# Side-chain swaps in a nanobody against a *Methylobacterium* DUF6894 protein

A glutamate stands out from a helix of the target, a DUF6894 family protein from *Methylobacterium*, offering a charged tip for hydrogen bonds beside a largely nonpolar surface. The binder that meets it is a 126-residue nanobody (VHH). Nothing here has been tested at the bench, so all structures and all changes in binding are computational predictions.

The target sequence, possibly one domain of the protein, is: MPRFFIDTDDGRMTVTDEDGYELANVRAARDLAVRALCEMTQGDPGPADRRALSARVRSADGRTLYSVALTLTGEWWTAPHAA

The starting nanobody is: QVQLQESGGGLVQAGGSLRLSCAASGNTSSINNMGWYRQAPGKERELVASITRGGITGYADSVKGRFTISRDNAKNTVYLQMNSLKPEDTAVYYCAASETYYFPLSSIREDDWDYWGQGTQVTVSS

Predicted complex (target, then binder):
């Protein structure tokens, strides 16, 4: 199976994938990258109203094949400390 | 805090199978990644397999195709199904858990895991 490398950036930490994943094709690598970004959003949402997550799929020769981002953009329409 | 308890280790002949379990208790809603490490006598502890909360898996090359990690979030339990066992799989197997989400799974270093089990012995005889 071909090997794909998925780099991520969660706004705090940038990670370069050194080992990669053996996947059937580039569509499988894209699907894995998107799924991982979705999983990164789970759990405690934290206090921030703006957050950006991104992933990049690379081939074994280093070429970028796919990139994806998720963004959170929130806006208060009331005082945030209101009970 | 989280406590991890492994079970299912034992003695098995080469070519055999074992299923390890690791039950998490305590503040289990904080757990994101779980994984299995092993340590053979005189060797450094090595990652065998890991899994995200959503079920994305990663494996060491030495176990790919033979071992399967799975997770039941309702039971807060992670499993390692070990098939086609070899004498070189003999080790103490440790469960680990992390509150931080790590992906790609290769980015997780040994000191990134927040909780560790006590280990369960797996012995594969020839």
């Amino acid at each position: 199976m071909p090997r794909f490398f998925i780099d991520t950036d969660d706004g705090r930490m940038t990670v370069t994938d050194e080992d990669g994943y053996e996947l059937a094709n580039v569509r499988a690598a894209r699907d894995l990258a998107v799924r991982a970004l979705c999983e990164m959003t789970q759990g405690d949402p934290g206090p921030a109203d703006r957050r950006a997550l991104s992933a990049r799929v690379r081939s074994a020769d280093g070429r970028t094949l796919y990139s994806v981002a998720l963004t959170l953009t929130g806006e208060w329409w009331t005082a945030p400390h209101a009970a | 805090q989280v406590q991890l308890q492994e079970s299912g280790g034992g003695l098995v002949q080469a070519g055999g199978s074992l299923r390890l379990s690791c039950a998490a208790s305590g503040n289990t809603s904080s757990i994101n990644n779980m994984g299995w490490y092993r340590q053979a006598p005189g060797k450094e502890r090595e990652l065998v397999a890991s899994i995200t909360r959503g079920g994305i898996t990663g494996y060491a090359d030495s176990v790919k195709g033979r071992f399967t990690i799975s997770r039941d979030n309702a039971k807060n339990t992670v499993y390692l199904q070990m098939n086609s066992l070899k004498p070189e799989d003999t080790a103490v197997y440790y469960c680990a858990a992390s509150e931080t989400y790590y992906f790609p799974l290769s980015s997780i270093r040994e000191d990134d895991w927040d909780y560790w089990g006590q280990g369960t012995q797996v012995t594969v005889s020839s």

Residues are numbered sequentially along each chain, without an antibody numbering scheme. The glutamate is target E39, which shares the helical part of the site with L32, R35, A36 and M40. Target I6 and T8 lie on a strand, and a loop stretch runs from M13 to Y21.

In the starting model, the nanobody's CDR2 faces the helix, with T52 hydrogen-bonded to target E39, the backbone of G54 bonded to R35, and I56 resting against both. CDR3 covers the rest, from Y101 on the helix through F103 on the strand to S106 on the loop. Each mutant is made from the best design so far and compared with it.

## G55->N and F103->Y

Together, G55->N in CDR2 and F103->Y in CDR3 are expected to reduce affinity greatly, and the starting design is kept. Binder G55 only grazes target R35 and E39, whereas F103 lies among I6, T8, Y21, L32 and A36, its backbone hydrogen-bonded to T8. The mutant cannot be placed reliably on the target. A hydroxyl may be unwelcome in such nonpolar surroundings, but the asparagine could also be responsible.

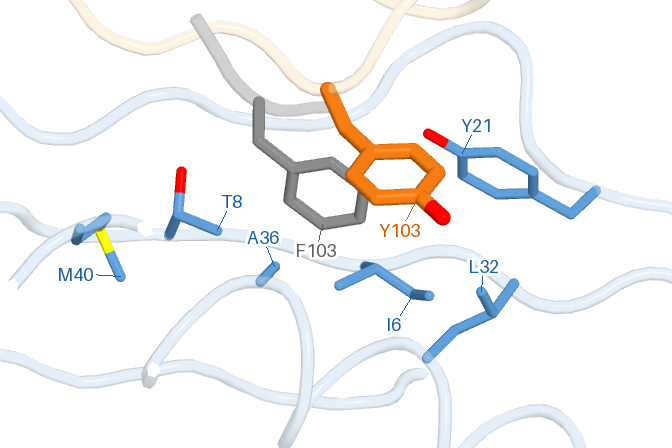
The F103->Y swap beside target I6, T8, Y21, L32, A36 and M40, with the old side chain gray, the new one orange and target residues blue. In every panel, a dashed line is a polar contact in that particular model; the text follows the consensus of the predictions, so the two can differ.

## E99->K and L105->P

With E99->K and L105->P, both in CDR3, predicted binding is improved, and this mutant becomes the best design so far. Neither residue at binder position 99 touches the target consistently. Proline at 105 gives up leucine's backbone hydrogen bond to target Y21 and only brushes that residue. Binder F103 also loses contact with Y21, P104 with V15, and S106 its bond to D17.

These losses do not explain a gain. Proline might stiffen the loop, or the charge reversal might suit an acidic target, but the two effects cannot be separated.

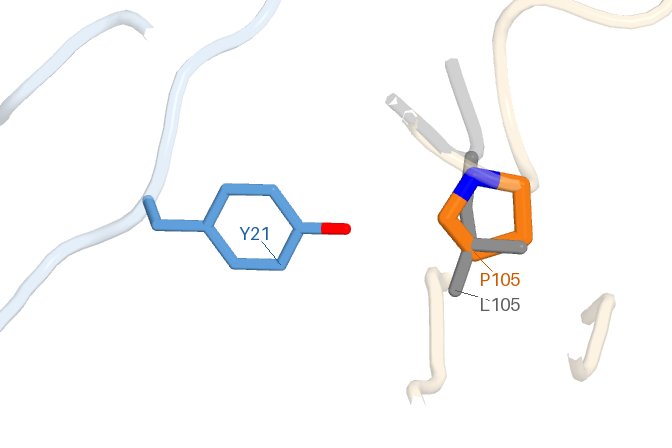
The L105->P swap next to target Y21.

## P104->E

Predicted binding is sharply reduced by P104->E, which is discarded. This CDR3 proline sits against target D17 and Y21, and the glutamate mutant yields no dependable pose. The swap frees the backbone and brings a negative charge toward the acidic target run D17, E18 and D19, either of which could unsettle the loop.

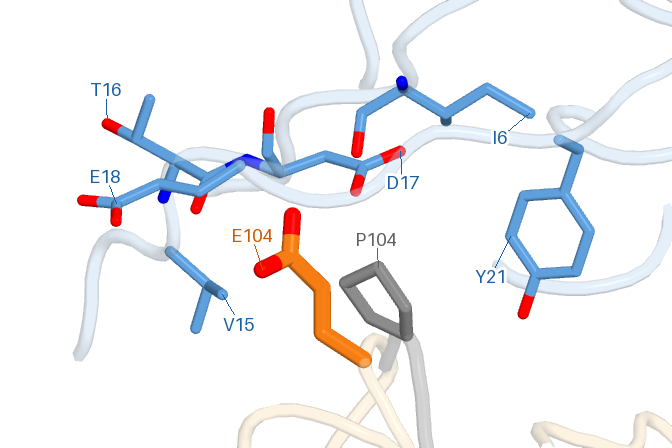
The P104->E mutant laid onto the earlier design's pose, near target V15, D17, E18 and Y21.

## Y101->M

The CDR3 swap Y101->M is expected to reduce affinity, so tyrosine stays. Binder Y101 lies against target E39 and M40 and hydrogen-bonds to E39. Methionine preserves the packing but has no hydroxyl to offer the carboxylate. A new backbone bond from binder G54 to E39 and renewed contact between binder F103 and target Y21 apparently fail to compensate.

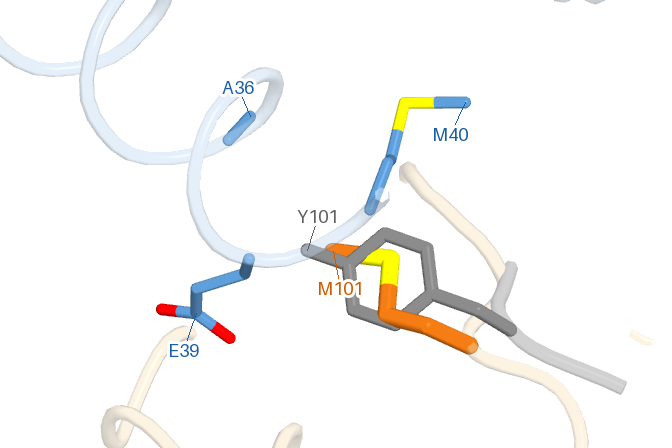
The Y101->M swap facing target A36, E39 and M40.

## T52->S and G55->L

Pairing T52->S with G55->L in CDR2 leaves predicted binding much reduced, and neither is retained. Serine keeps threonine's hydrogen bond to target E39, and leucine, like glycine, scarcely reaches R35 and E39. The contacts therefore offer no explanation. The missing methyl group or the bulk at position 55 may disturb the shape of the loop.

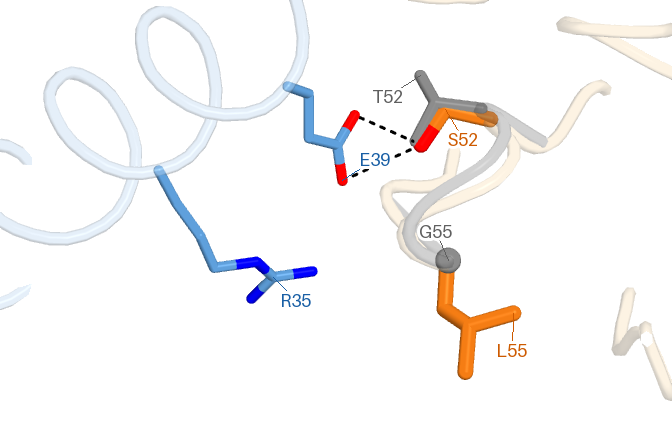
The T52->S and G55->L swaps near target R35 and E39.

## F103->W

On its own, F103->W is expected to reduce affinity substantially and is set aside. The larger CDR3 ring still contacts target I6, T8 and A36, and it adds Y21 and M40. However, the backbone hydrogen bond to T8 disappears, and binder P104 comes away from target D17 and Y21. The indole seems too large to fit without displacing the loop, so touching more of the target brings no benefit.

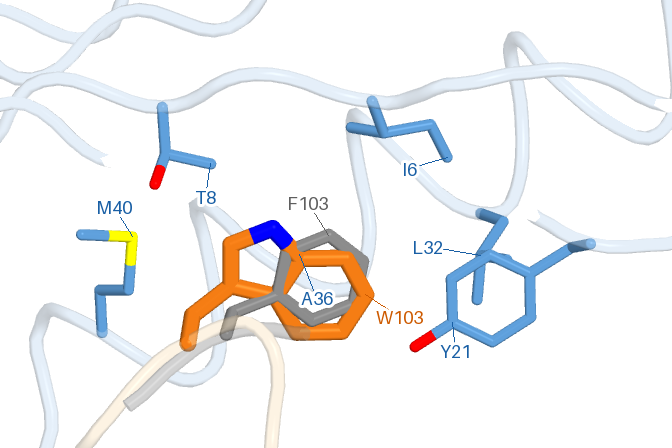
The F103->W swap among target I6, T8, Y21, L32, A36 and M40.

## R53->Y and I56->P

A steep reduction in predicted binding follows the CDR2 swaps R53->Y and I56->P, and both are dropped. Binder R53 only skims target Q42, while I56 spans L32, R35, A36 and E39. No trustworthy complex emerges for the mutant. Proline would remove that broad contact and constrain the backbone, making it the likelier cause, although it is not tested alone.

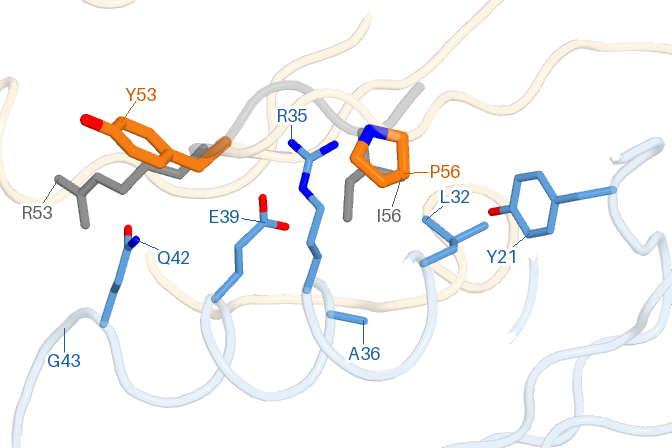
The R53->Y and I56->P swaps beside target L32, R35, A36, E39 and Q42.

## S107->F

For S107->F in CDR3, predicted binding is reduced, and serine remains. Phenylalanine turns a glancing contact with target V15 into real packing, and binder F103 regains target Y21. These additions do not account for the decline, though a large nonpolar ring at the margin of the site may stay partly exposed.

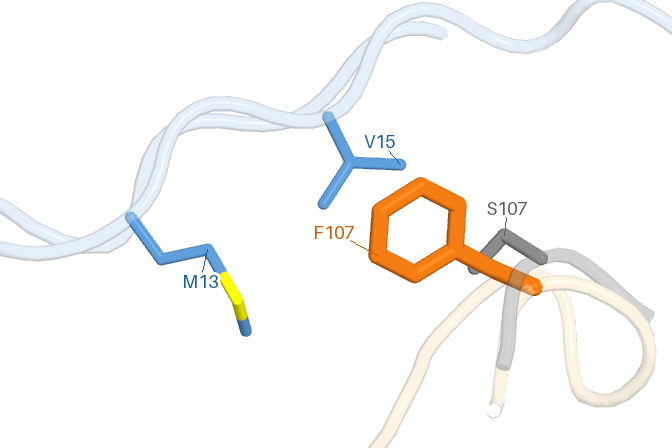
The S107->F swap near target M13 and V15.

## R53->L and Y101->K

The mutant combining R53->L in CDR2 with Y101->K in CDR3 is expected to reduce affinity severely and goes no further. Its position on the target is uncertain, so no new contacts can be described. Lysine could in principle pair with target E39, but it lacks the flat ring that tyrosine lays against E39 and M40. Losing binder R53, despite its faint contact with target Q42, may also contribute.

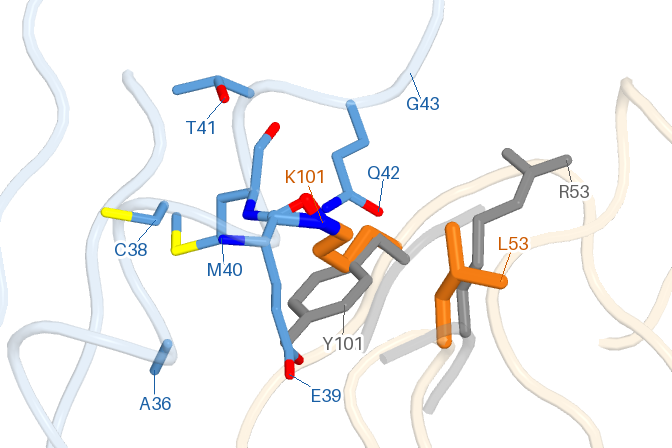
The R53->L and Y101->K swaps near target E39, M40 and Q42.

## Y102->F

Predicted binding is essentially unchanged by Y102->F, and the best design so far stands. Either ring at this CDR3 position rests on target M13, which suggests that the hydroxyl contributes little here.

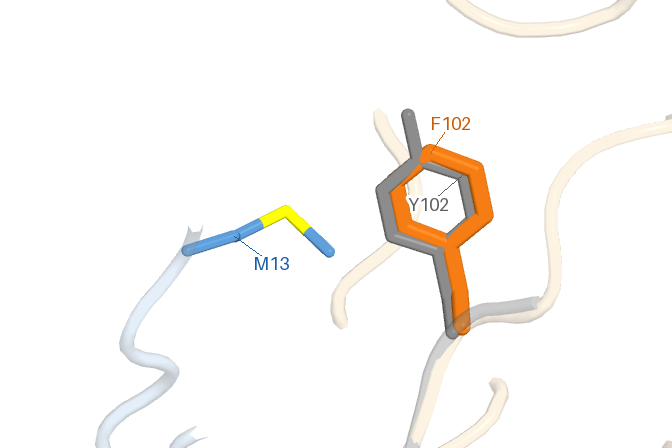
The Y102->F swap against target M13.

## G55->S

The CDR2 swap G55->S leaves predicted binding about the same and is not adopted. Glycine grazes target R35 and E39, and serine grazes only E39. Glycine thus appears dispensable when the replacement is small, although this does not settle the role of asparagine or leucine in the earlier double mutants.

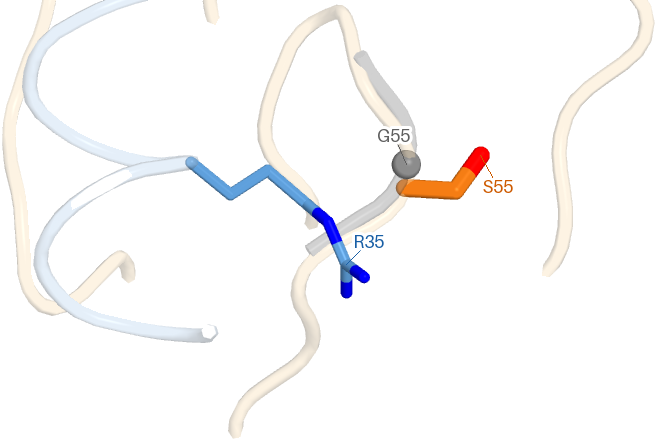
The G55->S swap near target R35.

## S106->H

Introducing S106->H in CDR3 is expected to enhance affinity, and the mutant takes over as the best design so far. In the preceding design, serine hydrogen-bonds to target D19. Histidine bonds to D17 instead and packs against D19 and Y21. Its ring probably suits this loop because it can donate a hydrogen bond to an aspartate while covering surface that serine cannot reach.

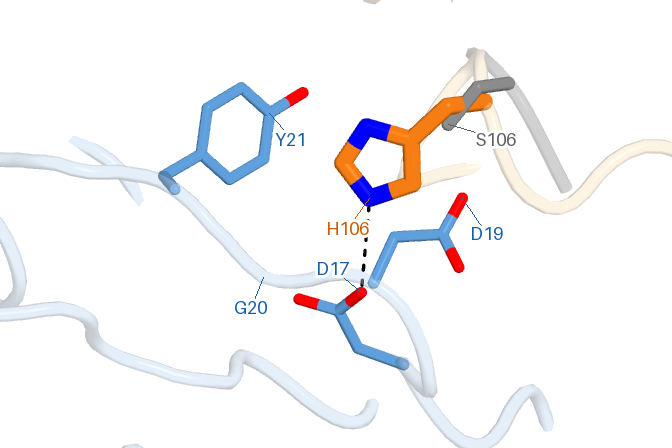
The S106->H swap beside target D17, D19, G20 and Y21.

## Y101->H

With Y101->H, predicted binding is strongly reduced, and tyrosine is retained. Histidine keeps a hydrogen bond to target E39 and contact with M40, but no longer packs against E39. A hydrogen bond alone therefore seems insufficient. The smaller, more polar ring may cover the helix poorly, though the contacts only partly explain so large a drop.

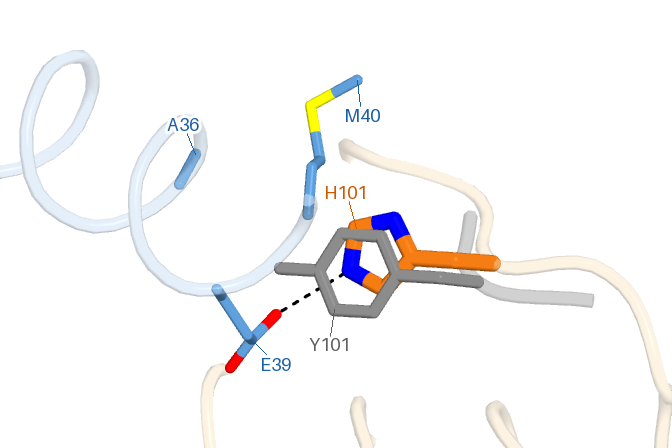
The Y101->H swap facing target A36, E39 and M40.

## Y102->I

Predicted binding is improved by Y102->I, which is carried into the best design so far. Isoleucine maintains the contact with target M13 and adds V15, while binder H106 now also touches target G20. Since phenylalanine made no real difference here, the gain probably comes from the branched shape fitting these nonpolar residues, rather than from removal of the hydroxyl.

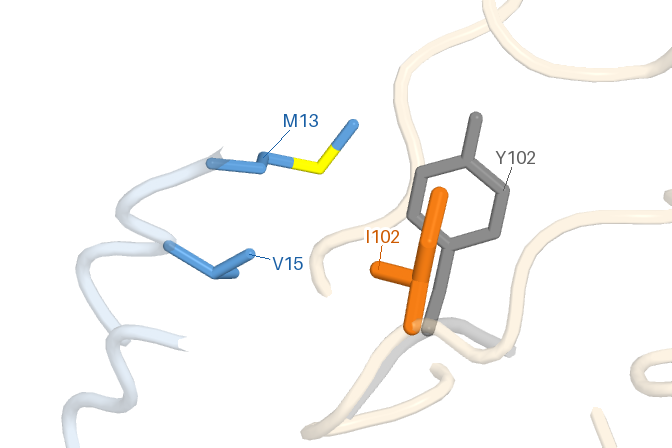
The Y102->I swap against target M13 and V15.

## H106->S

The swap H106->S is expected to reduce affinity, so histidine is kept. Serine returns to its hydrogen bond with target D19, giving up the bond to D17 and the packing along D17, D19, G20 and Y21. This supports the view that the ring remains useful with isoleucine at binder position 102.

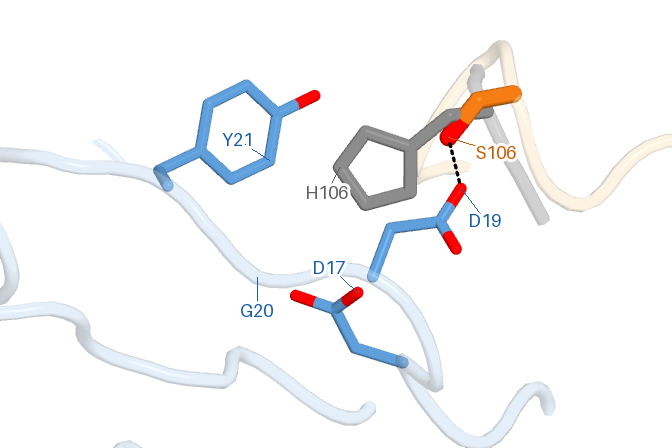
The H106->S swap beside target D17, D19, G20 and Y21.

## Y101->F

Under Y101->F, predicted binding is reduced, and the best design so far is unaltered. Phenylalanine still lies against target E39 and M40 but cannot hydrogen-bond to the glutamate. The backbones of binder R53 and G54 form bonds to E39, while binder I56 loses contact with it. Alongside the methionine and histidine mutants, this suggests that tyrosine is favored for supplying packing and a hydrogen bond together.

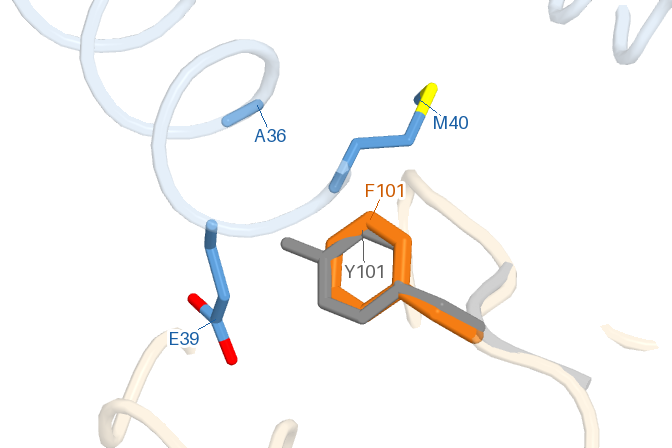
The Y101->F swap facing target A36, E39 and M40.

## The resulting design

The best design overall carries E99->K, Y102->I, L105->P and S106->H, all in CDR3. Its predicted binding is greatly improved over the start, and its interface is modelled with confidence. That interface includes a backbone hydrogen bond from binder T57 to target Y21, absent from the starting model.

Its sequence is: QVQLQESGGGLVQAGGSLRLSCAASGNTSSINNMGWYRQAPGKERELVASITRGGITGYADSVKGRFTISRDNAKNTVYLQMNSLKPEDTAVYYCAASKTYIFPPHSIREDDWDYWGQGTQVTVSS

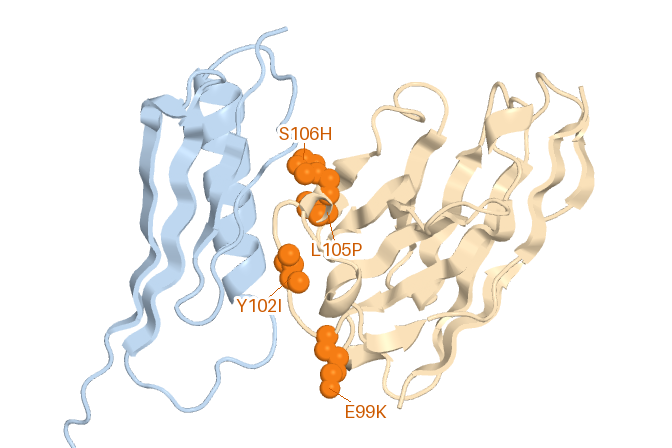
The whole final complex, with the target pale blue, the binder pale orange and the side chains that differ from the start as orange spheres.

## What the target asks of a binder

On the target helix, the predictions favor tyrosine at binder position 101, packing against E39 and M40 while hydrogen-bonding to E39. T52 also bonds to that glutamate, and nonpolar I56 covers the adjacent helix surface, though neither is varied alone. Phenylalanine is favored at 103, where it fits between strand and helix and keeps its backbone bond to target T8.

Along the target loop, the preferred binder residues are a branched aliphatic side chain at 102 for M13 and V15, proline at 104 against D17 and Y21, and histidine at 106 for a hydrogen bond to D17 with packing alongside. K99 and P105 are supported only as a pair.

The predictions argue against tryptophan at 103, glutamate at 104, phenylalanine at 107, and replacements at 101 that sacrifice either the hydrogen bond or the packing. CDR2 tolerates serine at 55, but every double mutant involving that loop fares much worse. Overall, the models favor side chains that fit their own patch of the target while leaving neighboring contacts in place.